# Substitutions in a minibinder against a DUF559 domain

The target is a DUF559 domain-containing protein from Sphingomonadales.

Target sequence: MTLPEVLLWQLLKSRPTGLKFRKQHPIGDLVADFYCDATKTVIEVDGVVHDLGTQPESDLKRDTVLRARGYRVVRIPAVEVLRDPTAMVEAILAACHSAPPPSALRAATSPGGGGS

Starting binder sequence: MPSLKEKYRDRPDITFEEWERVARARGLVDGAPYGSDNYWTNYVRNYAAYRRFKAEAEELRRAQ

Structure prediction before any mutation:
Amino acid sequence: MTLPEVLLWQLLKSRPTGLKFRKQHPIGDLVADFYCDATKTVIEVDGVVHDLGTQPESDLKRDTVLRARGYRVVRIPAVEVLRDPTAMVEAILAACHSAPPPSALRAATSPGGGGS
Amino acid sequence: MPSLKEKYRDRPDITFEEWERVARARGLVDGAPYGSDNYWTNYVRNYAAYRRFKAEAEELRRAQ
């Protein structure tokens, strides 16, 4: 794992707010950097250097597959993790808590009626 | 128009939803509609910015 991933894992492994995170979690033929099963949230840490190559195509294909399978995809710049890993984890936790579990989605979540 | 830091000085309990709406209206952050491809990525980015602003506002209030 890279340094940004190590910093995130040190905070995520403690089950913050009771949520269990896994590192390097397989989803089909893809591997998520971090994953929360309770909220179907995938967390991908983008590298520090962005060079020309296949990275944008791989990211798009990967994210599209994950979203089609019902996962939330959160892509985080490594530099932001290095800047303030605690704030980043708080943001991840807020995202995880902002929607109901999948089993309750149809019964408890009719947000279209109240809409923004 | 007061800065968001001035607004937070007297509002330590401002919610993310209220902050994000004001910040978006001022062009300080981007929002994405629910269900869009980058919704959760933008949510996390904006929430981290909100936490930083709250910490800065708390610092200003404590130094008062």

All structures and binding outcomes here are predicted from models of the binder with its target, and none is measured.

## Helix 3 and the loop before it

The first design changes R to I at binder position 51. Its predicted binding strength is higher than that of the starting design. In helix 3, R51 forms a salt bridge with target E90, whereas I51 packs against both A87 and E90. Binder V44 also gains target I92, and binder Y47 leaves E90. A compact hydrophobic side chain seems to suit this helical surface better than a flexible charged one. This design becomes the running best.

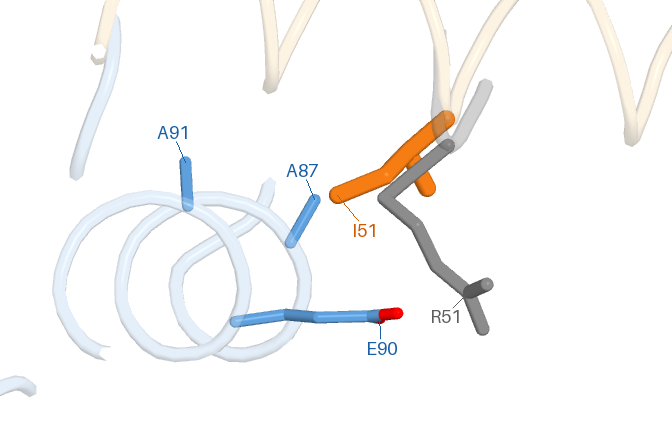
R to I at position 51 near target A87, E90 and A91, with the old side chain in gray, the new one in orange and target residues in blue. The close-ups each come from a single predicted structure, whose polar contacts are dashed; the text counts only contacts that most of the models share.

The next design combines Y to W at position 34, A to V at 48 and R to Y at 52. Together they give an improved computed affinity. The pose shifts, and loop residue 34 trades target P100 and P101 for I76, P77 and E80. V48 rests on target M88, which A48 only grazes. Y52 packs against and hydrogen-bonds to target D84, replacing an arginine that sits near the like charge of target R83. Binder N38 gains a hydrogen bond to the backbone of target V73, while binder D37 loses a salt bridge with target R67. Added packing and less repulsion may both help, but the credit cannot be divided here. All three substitutions are carried forward.

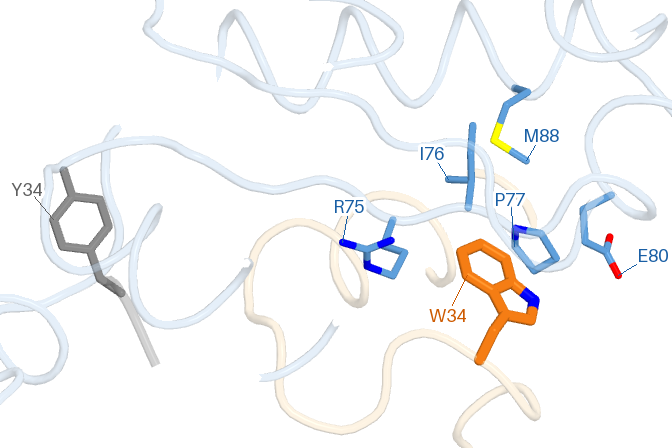
Y to W at position 34, with the old binder laid onto the new pose, near target R75, I76, P77, E80 and M88.

Engineered into the running best, Y to K at position 47 and A to R at 55 tighten predicted binding. K47 keeps the tyrosine's contacts with target A91 and A94 but gives up E90. A55 has no stable partner, while the longer R55 reaches target D84 and forms a salt bridge. Binder Y52 loses its hydrogen bond to D84 and gains packing on target R83. The new charge pair is a plausible source of the gain, though neither substitution is tried alone. Both join the running best.

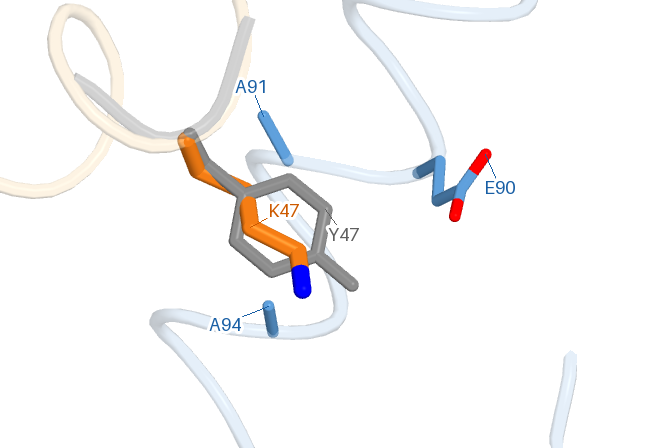
Y to K at position 47, with target E90, A91 and A94.

Consider Y to R at position 52. Relative to the running best, the modelled affinity is greatly lowered. Y52 lies against target R83 and D84, and the arginine replaces that packing with a salt bridge to D84. Binder W34 also loses target M88, although binder V48 and I51 pick up target A87 and A91, respectively. With binder R55 already paired to D84, another positive charge may be worth less than the ring's packing. Y52 stays.

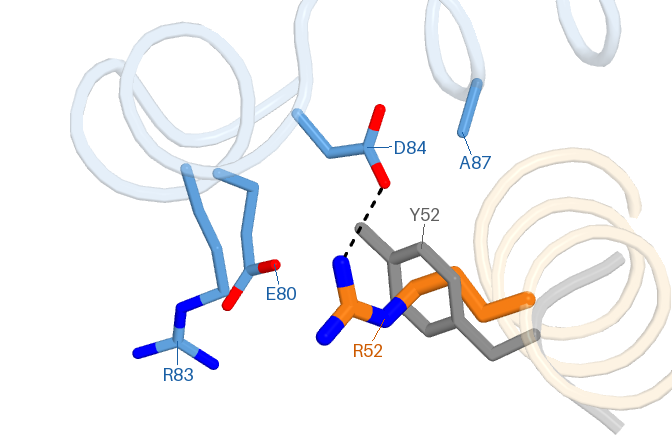
Y to R at position 52, with target E80, R83, D84 and A87.

## Across the binding face

Predicted binding strength for a design with D to W at position 37, Y to Q at 39 and K to R at 47 is far lower than for the running best. Beforehand, D37 just brushes target T109, Y39 lies on P101, and K47 covers A91 and A94. The new complex cannot be modelled reliably, so there are no new contacts to interpret and no single substitution to blame. None is kept.

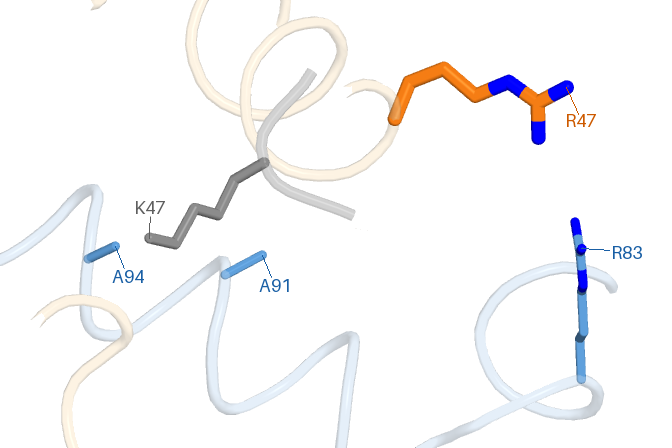
K to R at position 47, with the variant laid onto the earlier design's pose, near target R83, A91 and A94.

Introduced into the binder, W to Y at position 34 and Y to R at 52 give a compromised computed affinity. The pose moves, and Y34 finds no lasting contact, whereas W34 spans target I76, P77, E80 and M88. R52 forms a salt bridge with target D84 but also lies against the positive R83. Binder N38 loses its bond to the target V73 backbone. The smaller ring may not hold the loop on its patch, yet the drop is milder than with R52 alone, so the effects do not simply add. The running best stands.

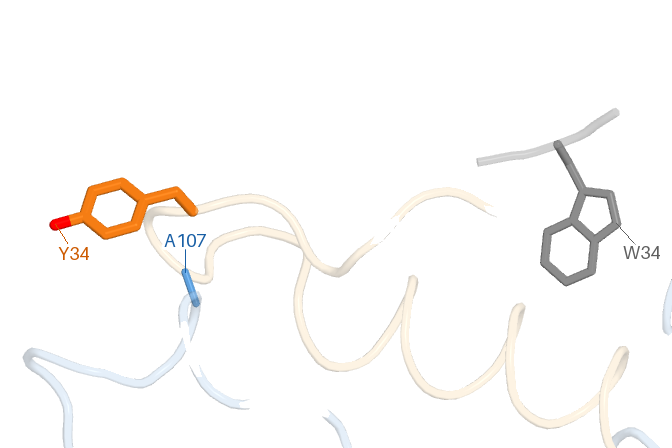
W to Y at position 34, with the old binder laid onto the new pose, and target A107.

Made together, D to E at position 37 and V to A at 48 greatly loosen predicted binding. Residue 37 goes from grazing target T109 to packing on R67 and making a backbone hydrogen bond with it. A48 still touches target M88, but the pose shifts and binder W34 leaves target I76, P77 and E80. New contacts elsewhere, with target I92, P77 and T86, apparently do not compensate. Both substitutions are dropped.

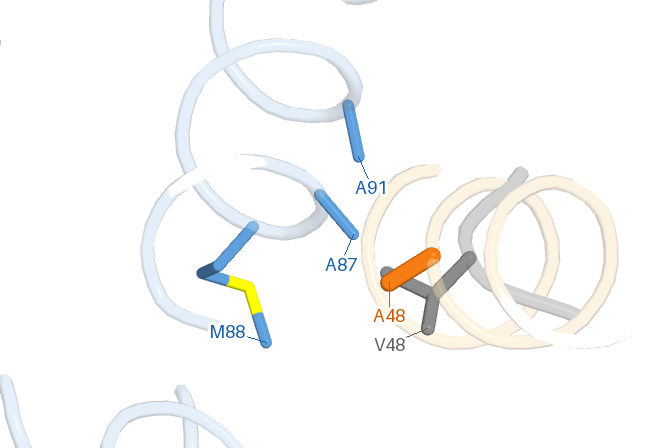
V to A at position 48, with target A87, M88 and A91.

Consider W to D at position 40 with V to F at 48. The expected affinity falls far below that of the running best. W40 lies against target R72, A95, S98 and P100, and V48 against M88, but the new design has no trustworthy pose. Aspartate removes a broad nonpolar surface and phenylalanine may crowd M88, so either could be responsible. Neither is retained.

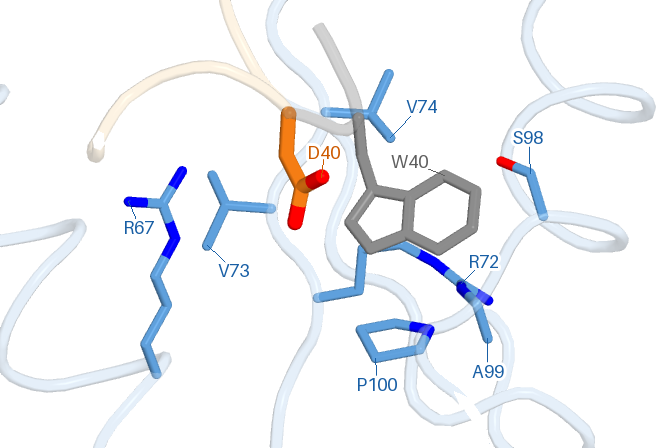
W to D at position 40, with target R67, R72, V73, V74, S98, A99 and P100.

## The start of helix 3

With Y to F at position 39, predicted binding strength is much lower than for the running best. Both rings pack on target P101, so the contacts do not explain the result. The only chemical difference is the hydroxyl, which appears to matter despite having no evident partner on the target. Y39 stays.

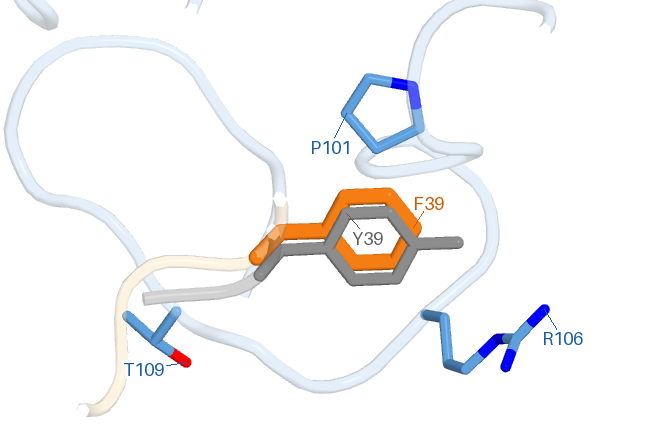
Y to F at position 39, with target P101, R106 and T109.

Introduced into the binder, W to H at position 40 gives a severely compromised computed affinity. H40 keeps target R72 and touches P101, but loses A95, S98 and P100. The smaller, more polar ring probably cannot cover the surface between the target's strand and the end of its helix as tryptophan does. W40 is kept.

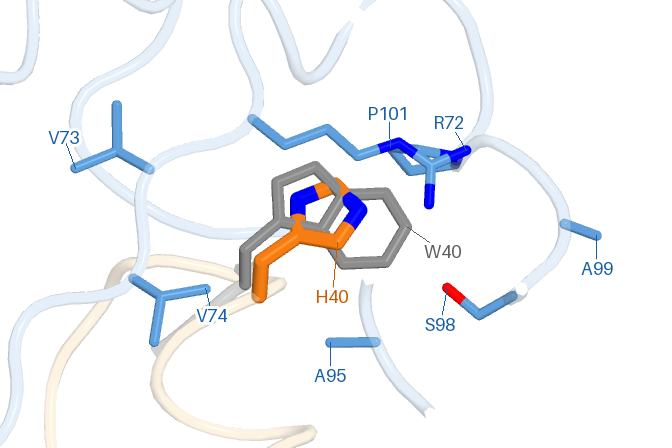
W to H at position 40, with target R72, V73, V74, A95, S98, A99 and P101.

## The body of helix 3 and the neighbouring loop

Engineered into the running best, V to A at position 48 and Y to R at 52 loosen predicted binding. A48 remains on target M88. R52 packs on target R83 and D84, as the tyrosine does, and adds a salt bridge to E80, but it brings its charge close to R83. The pose shifts and binder W34 comes off target I76, P77 and E80. The same loss occurs in the earlier design with A48, which suggests that valine helps maintain the pose that seats W34. The pair is set aside.

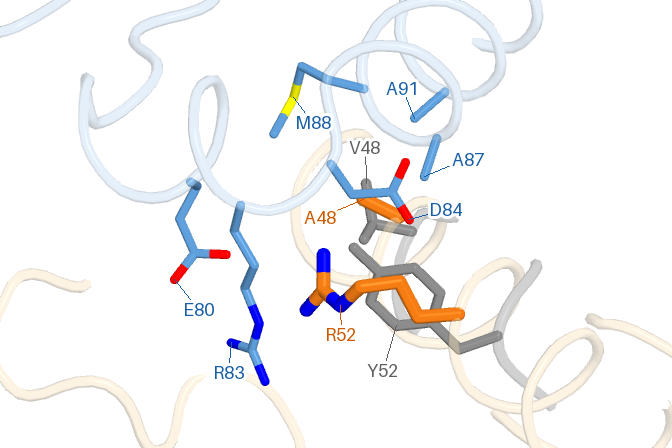
Y to R at position 52 and V to A at 48, with target E80, R83, D84, A87, M88 and A91.

Consider N to Y at position 38. Relative to the running best, the modelled affinity is lowered. N38 hydrogen-bonds to the backbone of V73 in a target strand, while Y38 merely skims target L60. Binder W34 moves from target I76, P77 and E80 to P100 and P101. The short amide may therefore anchor the loop as well as supply a bond. N38 stays.

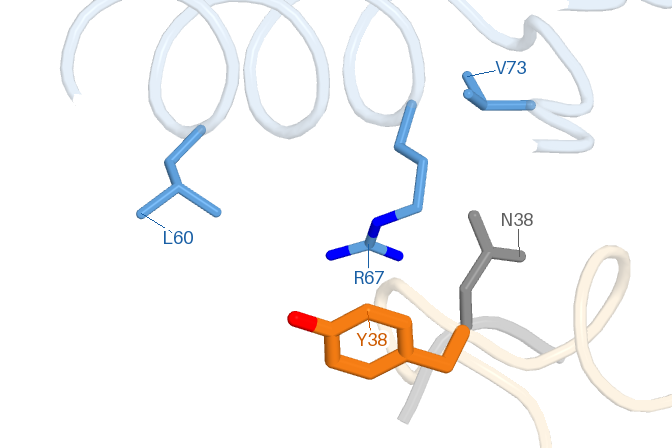
N to Y at position 38, with target L60, R67 and V73.

For K to R at position 47, now on its own, predicted binding is far weaker than for the running best. Arginine keeps both the charge and the packing on target A91 and A94, but the pose shifts. The contacts give no clear reason for the loss. This substitution could be enough to account for the drop in the earlier design containing it. K47 is retained.

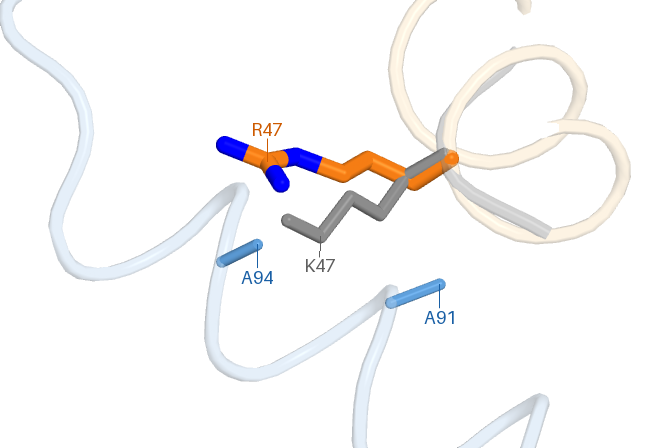
K to R at position 47, with target A91 and A94.

Introduced together, I to V at position 51 and Y to W at 52 give a much poorer computed affinity. V51 still meets target A87 and E90. W52 still packs on target R83 and D84, and adds a hydrogen bond to D84. The only contact lost is between binder W34 and target M88, which says little about so large a drop or about which substitution causes it. Neither is carried forward.

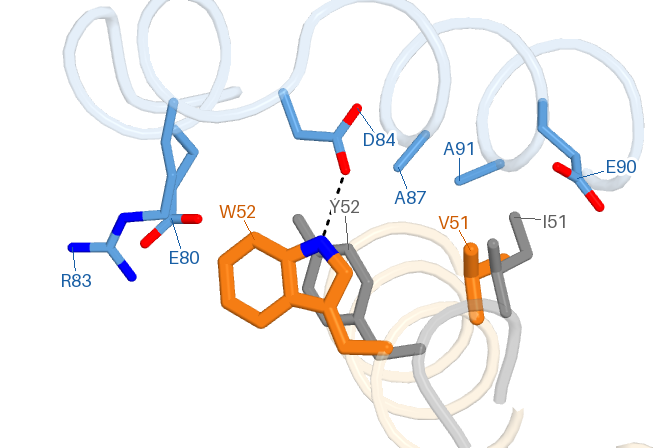
Y to W at position 52 and I to V at 51, with target E80, R83, D84, A87, E90 and A91.

Engineered into the running best, W to Y at position 34, D to E at 37 and Y to R at 52 weaken predicted binding. In the shifted pose, Y34 again has no steady partner, and R52 pairs with target D84 while sitting against R83. Binder N38 loses its bond to target V73. E37 gains packing and a backbone hydrogen bond with target R67, but this does not rescue the other two substitutions. The running best is unchanged.

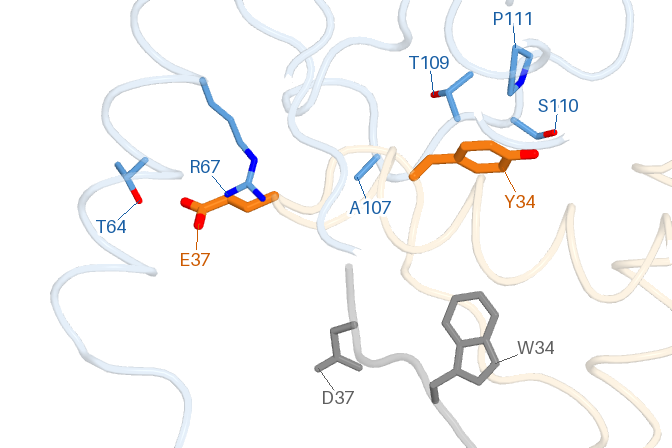
W to Y at position 34 and D to E at 37, with the old binder laid onto the new pose, and target T64, R67, A107, T109, S110 and P111.

Consider N to R at position 38. The expected affinity is lowered relative to the running best. The hydrogen bond to the target V73 backbone disappears, and R38 finds no stable replacement. Binder D37 gains a backbone hydrogen bond with target R67, but binder W34 leaves target I76, P77 and E80. As with tyrosine here, losing the asparagine seems to unseat the loop. The substitution is not kept.

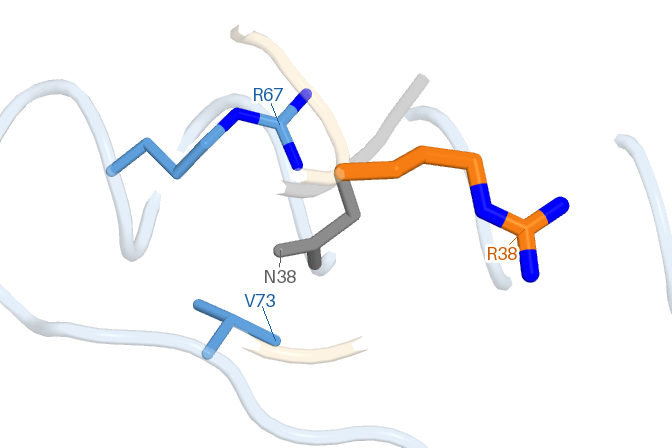
N to R at position 38, with target R67 and V73.

## What the target wants from a binder

The best design overall is the third, which differs from the start by W34, K47, V48, I51, Y52 and R55. Its interface is modelled with confidence, and it is predicted to bind far better than the starting design.

Final binder sequence: MPSLKEKYRDRPDITFEEWERVARARGLVDGAPWGSDNYWTNYVRNKVAYIYFKREAEELRRAQ

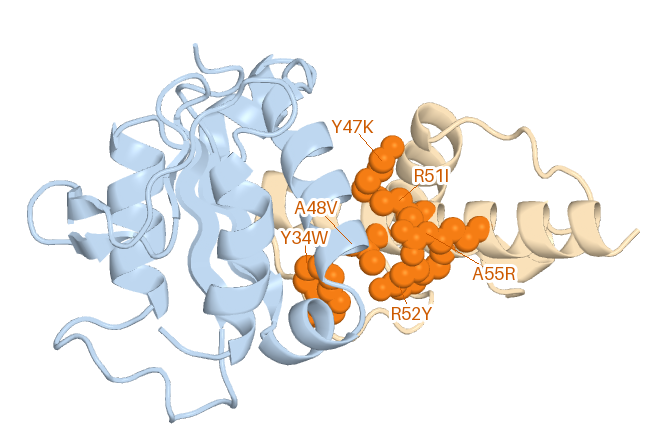
The whole final complex, with the target in pale blue, the binder in pale orange and the side chains that differ from the start as orange spheres.

The predictions favor a largely nonpolar face on binder helix 3, laid along the target helix that carries A87 to A95. Branched hydrophobic side chains suit position 48, on target M88, and position 51, on A87 and E90. Binder Y43 and V44 extend this face, though neither is varied. At the start of the helix, the models favor tryptophan at 40 and tyrosine at 39. Further along, they favor lysine at 47, tyrosine at 52 against target R83 and D84, and arginine at 55 to pair with D84.

In the loop, the favored residues are tryptophan at 34, covering target I76, P77, E80 and M88, and asparagine at 38, bonded to the V73 backbone. Binder T41, also never varied, bonds to the backbone of R75 on the same target strand.

The predictions argue against bulky replacements at 38, a smaller polar residue at 40, arginine at 52 even when it makes a salt bridge, and combinations that pull W34 off its patch. Conservative substitutions also call for caution, since Y to F at 39 and K to R at 47 each keep their contacts yet sharply reduce predicted binding.